The target is a nucleotidyl transferase AbiEii/AbiGii toxin family protein from Actinomycetes.

Target sequence: MQAAEKLHAYSRTYEGGRVSSRAKDLVDLALIAHLFTLDADQLRRAIEDEFAARATHKKPQHLPPSPEQWREPFGQLAAAVGLDRDLDVGRGAAAAMFDPILKHQIQAGTWSPETQQWTNITTS

Starting minibinder: SSAARRIIRRAIRELREIARRSPGGSDEDVVRELRAALVRILAREGIDNSEDVLELRSEMTDLVEEYQEERRRRR

Predicted complex (target, then binder):
């Protein structure tokens, strides 16, 4: 599942806590939030499977923060692919999709790329 | 799916050529040209599947990064 693979790439850190991902990794997550209808249970399982299969780092408990130095490069990449240029908007879209799953806040539901919301949810 | 991959590879070559031909433009001008080309290519090729759209758009971000990196070196 591409969503799980892209989350794994975005959340990658070097030993010692340094971030190894790039602004494009956030653009990819924001694109997924705008393009894909996703099932909550399916996404949760795919994330668990991805981090187990590629155990380079631990599964995060929330979408990791985006460094401020990404603001300019993110804006250029986002504009090129038709996303809002604001880094906070891009991160917010990705977090709205992933955080309810990572924080175990929902059990079931469907992500709507049109409304940018989890719908038909069953809370945990 | 091999047909879709060939379409996407051809699209990426077209986008790369557009980026190459804009050597004196501002970053905003190049981004605008690439954005317009992306929209045109998606419509022309009928690419509306979420996975294929993601692949093309993600590859475009790689092109923009290459352009930005090359431009920083020449400043």
């Amino acid at each position: 599942m591409q969503a799980a693979e892209k989350l794994h790439a975005y959340s990658r850190t070097y030993e010692g806590g340094r971030v190894s991902s790039r602004a494009k990794d956030l653009v990819d997550l924001a694109l997924i939030a705008h393009l894909f209808t996703l099932d909550a249970d399916q996404l949760r399982r795919a994330i668990e499977d991805e981090f187990a299969a590629r155990a380079t780092h631990k599964k995060p408990q929330h979408l990791p923060p985006s460094p401020e130095q990404w603001r300019e490069p993110f804006g250029q990449l986002a504009a090129a692919v038709g996303l809002d240029r604001d880094l906070d908007v891009g991160r917010g879209a990705a977090a709205a999709m992933f955080d309810p799953i990572l924080k175990h806040q929902i059990q079931a539901g469907t992500w709507s790329p049109e409304t940018q919301q989890w719908t038909n949810i069953t809370t945990s | 799916s091999s047909a879709a991959r060939r379409i996407i590879r051809r699209a990426i070559r077209e986008l790369r050529e557009i980026a190459r031909r804009s050597p004196g433009g501002s970053d905003e001008d190049v981004v605008r040209e690439l954005r317009a080309a992306l929209v045109r290519i998606l419509a022309r090729e009928g690419i509306d599947n979420s996975e294929d759209v993601l692949e093309l758009r993600s590859e475009m971000t790689d092109l923009v990064e290459e352009y930005q990196e090359e431009r920083r070196r020449r400043r």

Every structure and outcome here is a computer prediction, unconfirmed by experiment.

## Step 1: Positions 51, 58 and 65

Is E51→T/S58→W/E65→N in the binder a good or bad idea? Bad: predicted binding drops sharply, and no reliable complex emerges. Binder S58 hydrogen-bonds to target K24 and D28, where tryptophan may not fit, but the mutations also remove E65's salt bridge to target R22 and alter E51 beside target F36. The starting design remains the parent sequence, the best so far, on which the next step builds.

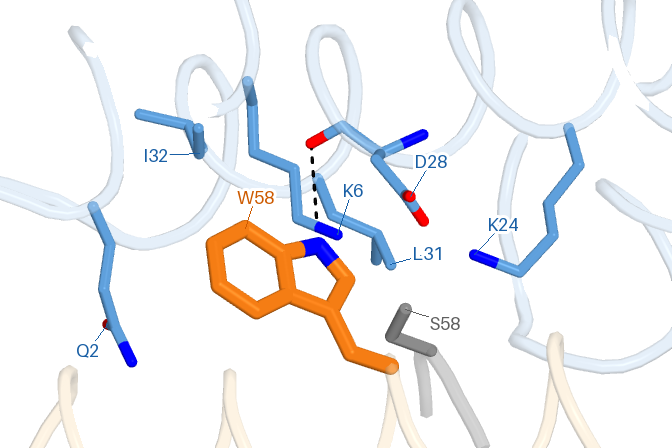
S58→W near target K24 and D28, with the old side chain gray, the new one orange and target residues blue. In every panel, a dashed line is a polar contact in that particular model; the text follows the consensus of the predictions, so the two can differ.

## Step 2: Position 28

Does E28→P improve or worsen binding? It worsens it, in the prediction. The glutamate in the binder's second helix forms a salt bridge with target R85. Proline makes no lasting contact and may also strain the helix.

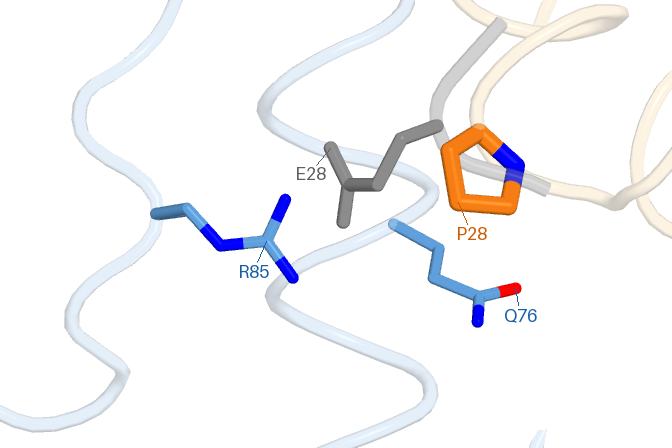
E28→P with target Q76 and R85.

## Step 3: Positions 28, 50 and 57

What would you expect from E28→S/S50→T/R57→L? Expect weaker binding. The bridge to target R85 goes, as do the hydrogen bonds from binder positions 50 and 57 to the backbone of target L35 and V81. The binder shifts, with L57 meeting target L31 and F36. Any of these losses could contribute.

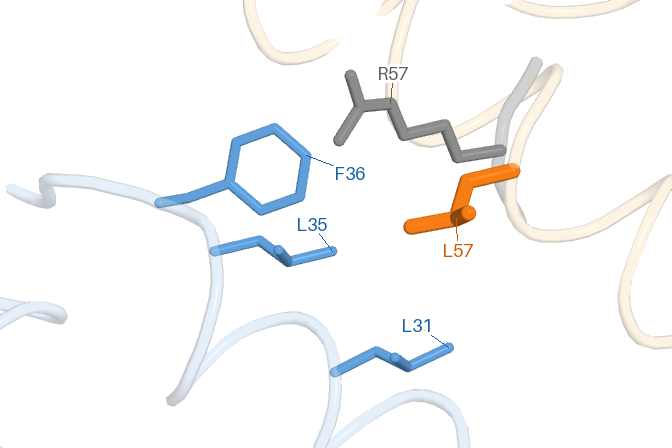
R57→L near target L31, L35 and F36, with the old binder laid onto the new pose.

## Step 4: Position 35

Is R35→N a good move? Yes, predicted affinity rises, and this becomes the parent sequence. The arginine, on the second helix, rests against target A80 and G82. Asparagine still touches A80 and hydrogen-bonds to its backbone, suggesting that a short amide suits this exposed main chain.

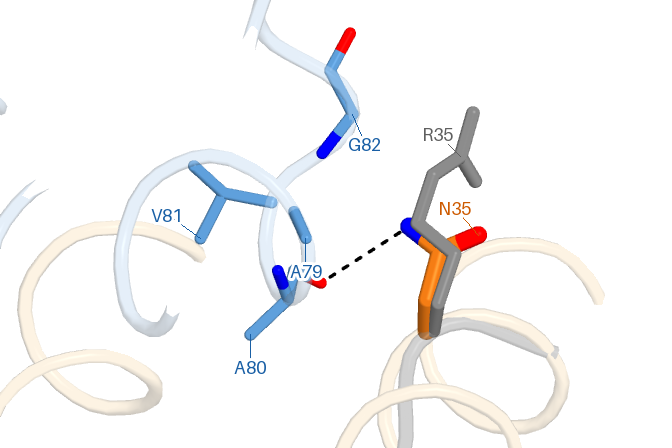
R35→N beside target A79, A80, V81 and G82.

## Step 5: Position 53

Does V53→R help or hurt? Neither; it looks neutral in the model. Both side chains lie against target L35, arginine presumably using its hydrocarbon stem. New hydrogen bonds elsewhere bring no clear benefit, and valine stays.

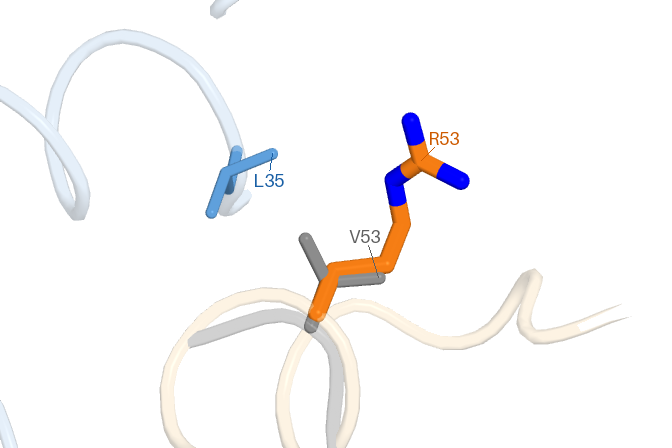
V53→R beside target L35.

## Step 6: Positions 2, 65, 68 and 71

What should happen with S2→P/E65→V/Q68→D/R71→L? Binding is predicted to weaken. Binder V65 gives up the salt bridge to target R22 while touching S20, S21, K24 and L77. Binder D68 leaves target Q76 and only grazes S20. Positions 2 and 71 make no lasting contact, and no single cause can be separated out.

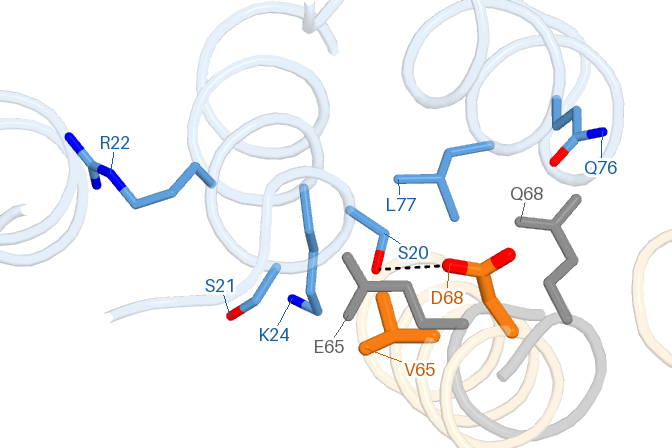
E65→V/Q68→D among target S20, R22, K24, Q76 and L77.

## Step 7: Positions 31, 38, 64 and 68

How about V31→N/L38→V/V64→K/Q68→Y: good idea or bad? Bad: predicted binding falls steeply, with no dependable placement of the binder. In the parent sequence, V31, L38 and V64 cover target A79, A80, V81 and L77, while Q68 meets target Q76. Putting an amide and a charge against that nonpolar surface is a plausible cause.

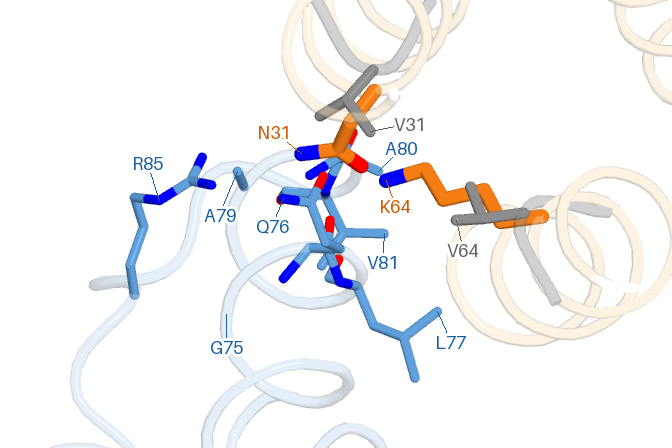
V31→N/V64→K near target L77, A79 and A80, with the variant laid onto the earlier pose.

## Step 8: Positions 50, 54 and 60

Will S50→P/L54→F/M60→V improve or worsen binding? The model says improve, and all three mutations enter the parent sequence. Binder P50, at the start of the third helix where proline fits readily, stays against target L35 and F36. F54 keeps leucine's contacts with target Q2, L31, I32 and F36 and adds K6, D28 and L35. V60 touches target A80 as well as V81.

Better nonpolar packing may outweigh the hydrogen bonds lost from binder positions 50, 57 and 58, though the credit cannot be divided.

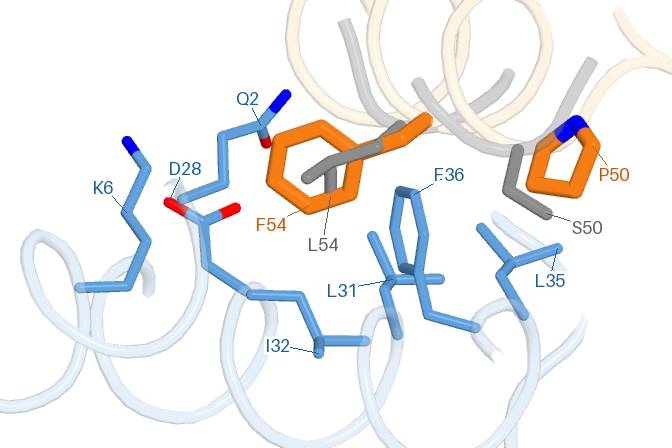
S50→P/L54→F against target L31, I32, L35 and F36.

## Step 9: Position 57

What would you expect if R57→V were applied? Expect much weaker binding. Arginine spans target L31 and V81, whereas valine loses V81 and sits by D28, L31, I32 and F36. The binder shifts, and its E28 parts from target R85. A short, branched side chain seems unable to hold the original arrangement.

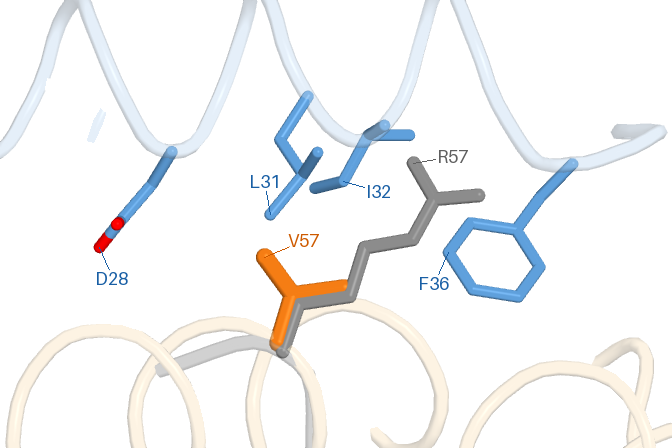
R57→V near target D28, L31, I32 and F36, with the old binder laid onto the new pose.

## Step 10: Position 57 again

Is R57→Y a good idea or a bad one? Neither, really: predicted binding holds steady. Tyrosine also spans target L31 and V81, which suggests that reach matters more here than positive charge. Arginine stays for now.

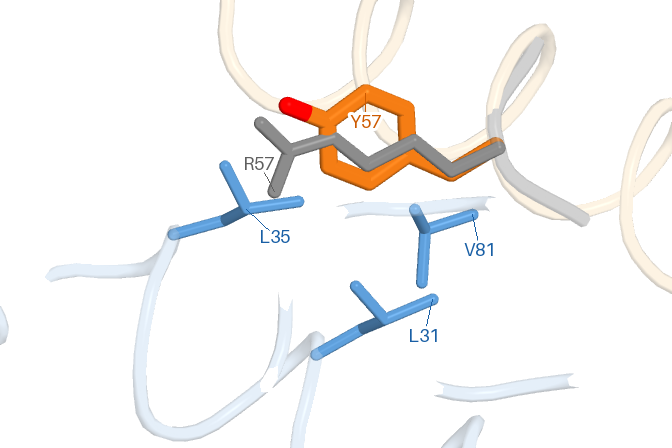
R57→Y with target L31, L35 and V81.

## Step 11: Positions 27, 51, 57 and 65

Can you tell which way D27→L/E51→L/R57→F/E65→R moves binding? It barely moves in the prediction, so nothing is kept. Binder L27 replaces a hydrogen bond to target Q76 with simple contact, L51 still meets target F36, and F57 spans target L31 and V81. Binder R65 trades the bridge to target R22 for a hydrogen bond to S21, so that bridge appears replaceable.

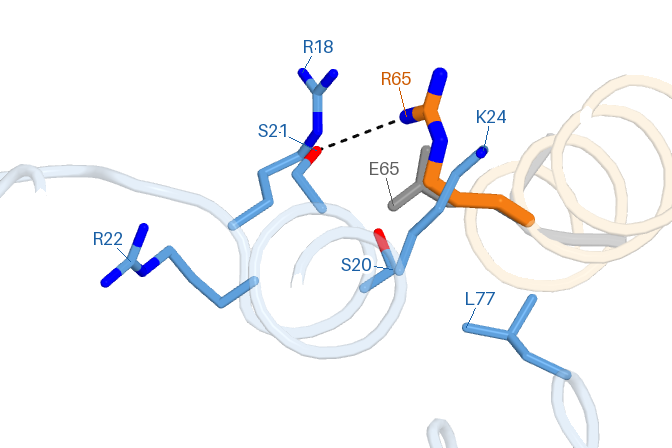
E65→R near target S20, S21, R22 and K24.

## Step 12: Positions 23, 57, 65 and 75

What is likely to follow from P23→S/R57→K/E65→V/R75→Q? Expect stronger binding; this is the new parent sequence. Binder K57 spans target L31 and V81 and restores the hydrogen bond to V81's backbone. V65 exchanges the bridge to target R22 for contact with S20, K24 and L77, while binder T61 and Q68 gain hydrogen bonds to target K24 and S20.

Positions 23 and 75 lie off the interface. E65→V also belonged to the unfavorable set in step 6, so its own contribution is uncertain.

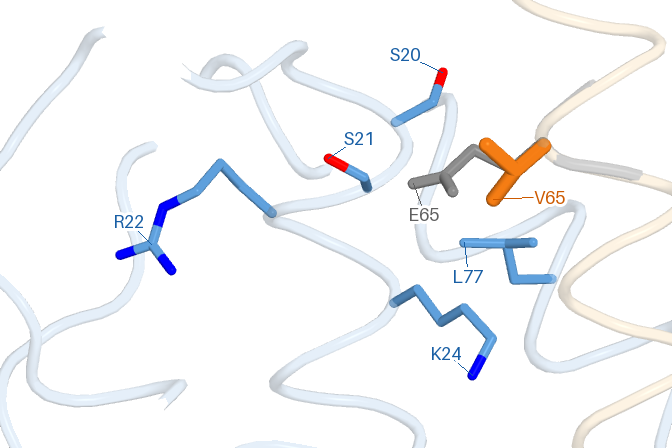
E65→V among target S20, R22, K24 and L77.

## Step 13: Positions 4, 27 and 53

Is A4→G/D27→L/V53→L worth making? Not especially, as computed binding stays level. Binder L27 loses the hydrogen bond to target Q76 but also removes a negative charge near target E72, effects that may cancel. L53 touches target L35 as valine does, and position 4 makes no steady contact.

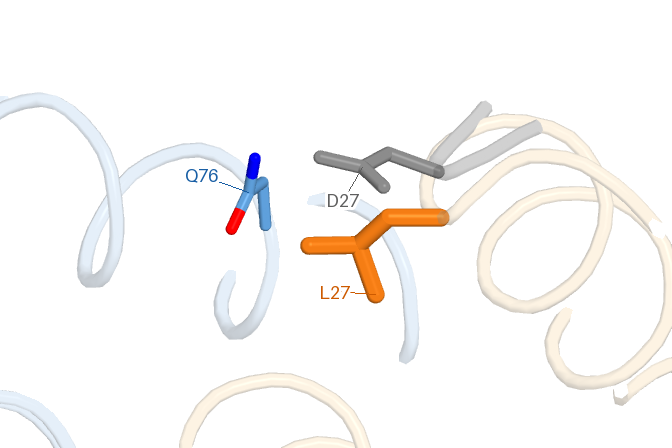
D27→L beside target Q76.

## Step 14: Lysine 57

Does K57→L strengthen or weaken binding? It weakens it, according to the model. Leucine still touches target L31 and V81 but cannot hydrogen-bond to V81's backbone. Since tyrosine matched an arginine that lacked this bond, leucine's shorter reach may matter too.

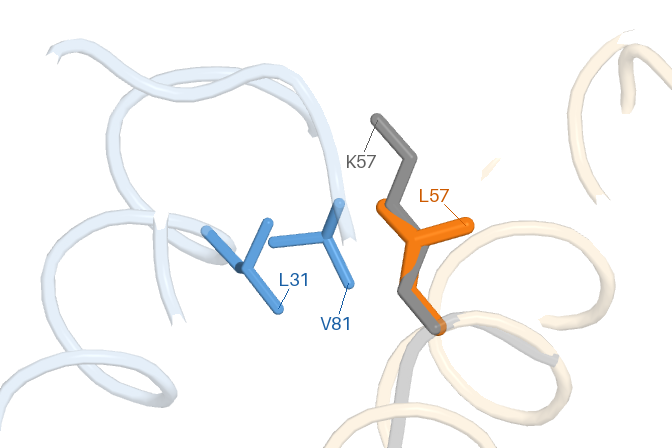
K57→L between target L31 and V81.

## Step 15: Position 54

What would you expect from the reversal F54→L? Expect roughly unchanged binding. Leucine keeps target L31, L35 and F36 but loses Q2, K6, D28 and I32. The ring's extra contacts therefore seem dispensable here, a caution against crediting it alone for step 8. Phenylalanine stays.

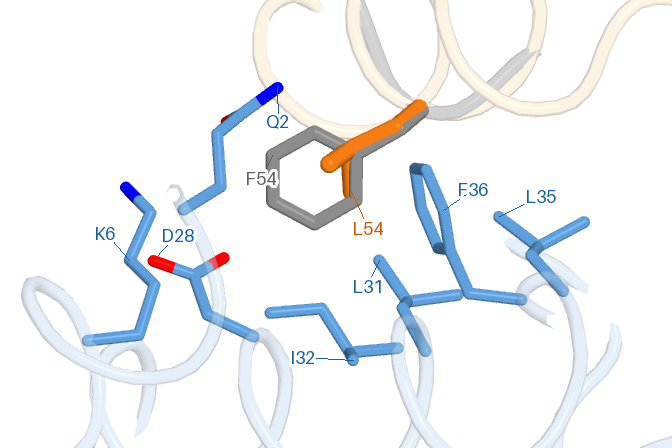
F54→L with target Q2, K6, D28, L31, I32, L35 and F36.

## Step 16: Positions 35, 53, 57 and 61

Is N35→I/V53→L/K57→E/T61→F a good or bad idea? Bad: predicted binding falls far, and the model finds no convincing complex. Isoleucine cannot make N35's side-chain bonds to the backbone of target A79 and A80, nor glutamate donate K57's bond to target V81. Phenylalanine may crowd T61's place among target K24, L77 and V81. V53→L, tolerated in step 13, is the least likely cause.

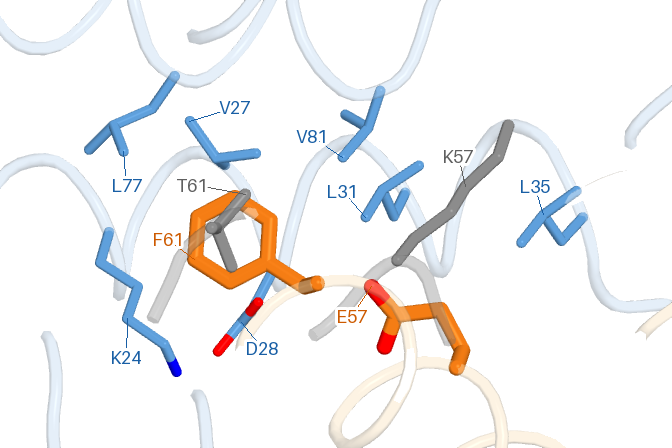
K57→E/T61→F near target K24, D28, L31, L77 and V81.

## Step 17: Positions 28, 61 and 69

Does E28→D/T61→D/E69→D improve or worsen binding? It greatly worsens the prediction, leaving no trustworthy pose. Shortening binder E28 and E69 could pull them from target R85 and R18. Binder D61 would put a charge against nonpolar target L77 and V81, near the target's acidic D28, which may be costlier.

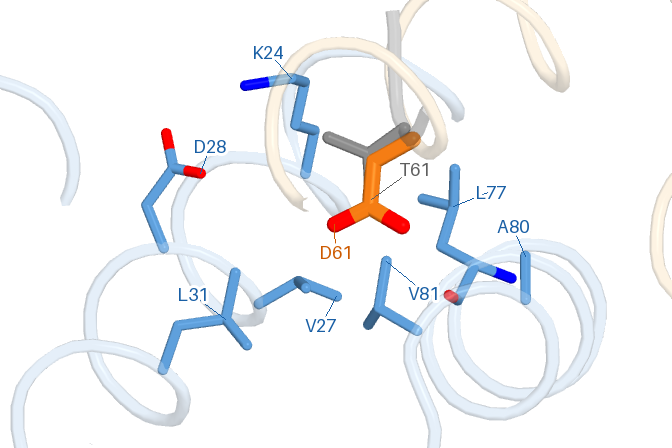
T61→D near target K24, D28, L77 and V81, with the variant laid onto the earlier pose.

## Step 18: Positions 28, 51, 54 and 72

What might E28→D/E51→Y/F54→M/R72→H do? Expect about the same binding, so none is adopted. Binder Y51 still meets target F36, and M54 keeps most of phenylalanine's contacts. Binder D28 and H72 lose their links to target R85 and S20. Tolerance of E28→D here points toward T61→D or E69→D in step 17, and suggests that step 2 involved more than a lost salt bridge.

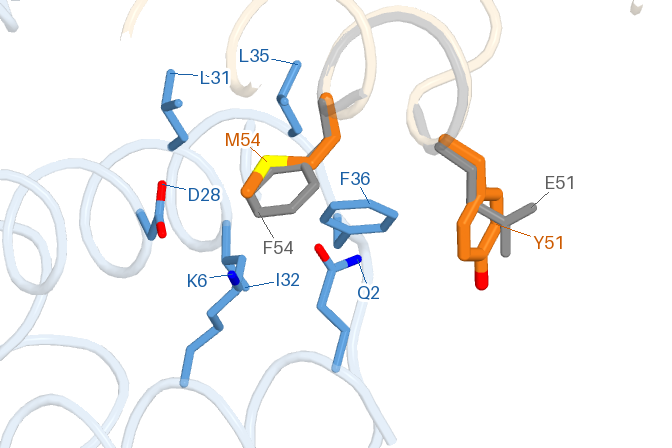
E51→Y/F54→M near target L31, I32, L35 and F36.

## Step 19: Position 72

Is R72→Y a good idea or a bad one? Neither; modelled binding holds steady and arginine stays. Near the end of the third helix, it hydrogen-bonds to target S20, which tyrosine only brushes. That peripheral bond seems to add little.

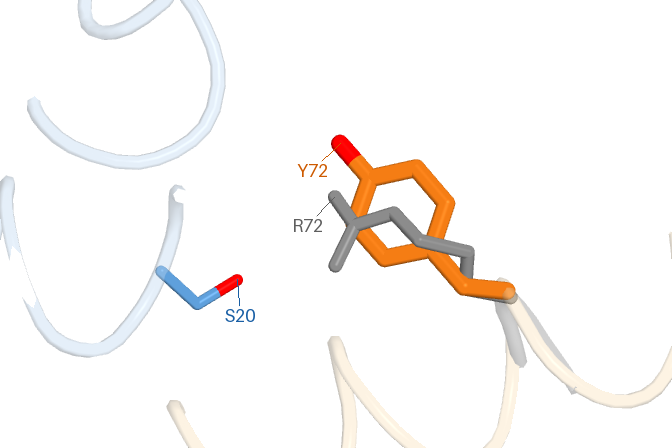
R72→Y beside target S20.

## What this target wants

The best design is the parent sequence from step 12, carrying P23→S/R35→N/S50→P/L54→F/R57→K/M60→V/E65→V/R75→Q. Its interface is modelled with confidence, and it is predicted to bind far better than the start.

Final sequence: SSAARRIIRRAIRELREIARRSSGGSDEDVVRELNAALVRILAREGIDNPEDVFELKSEVTDLVVEYQEERRRRQ

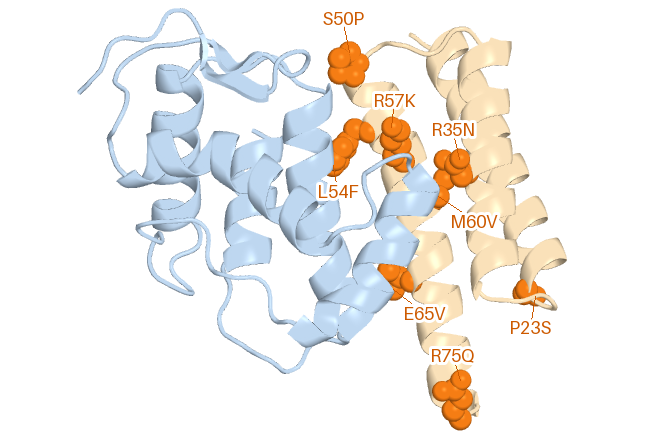
The final complex, with the target pale blue, the binder pale orange and side chains that differ from the start as orange spheres.

The predictions favor nonpolar cover for two target patches. Binder P50, V53 and a sizeable hydrophobic residue at 54 (phenylalanine, leucine or methionine) cover the patch formed by target L31, I32, L35 and F36. Binder V31, L38, V60, T61 and V64 cover target L77, A79, A80 and V81. Between the patches, position 57 does best with a long side chain: lysine, arginine or an aromatic ring.

Among polar contacts, the predictions favor asparagine at 35 for the backbone around target A80. The best design also pairs binder T61 and D62 with target K24, and E28 with target R85. Binder positions 27, 51, 53 and 72 look tolerant.

The predictions argue against valine or leucine at 57 and proline at 28. Less certainly, because these mutations came in groups, they disfavor bulk at 58 or 61, acids at 57 or 61, and polar or charged residues at 31 and 64.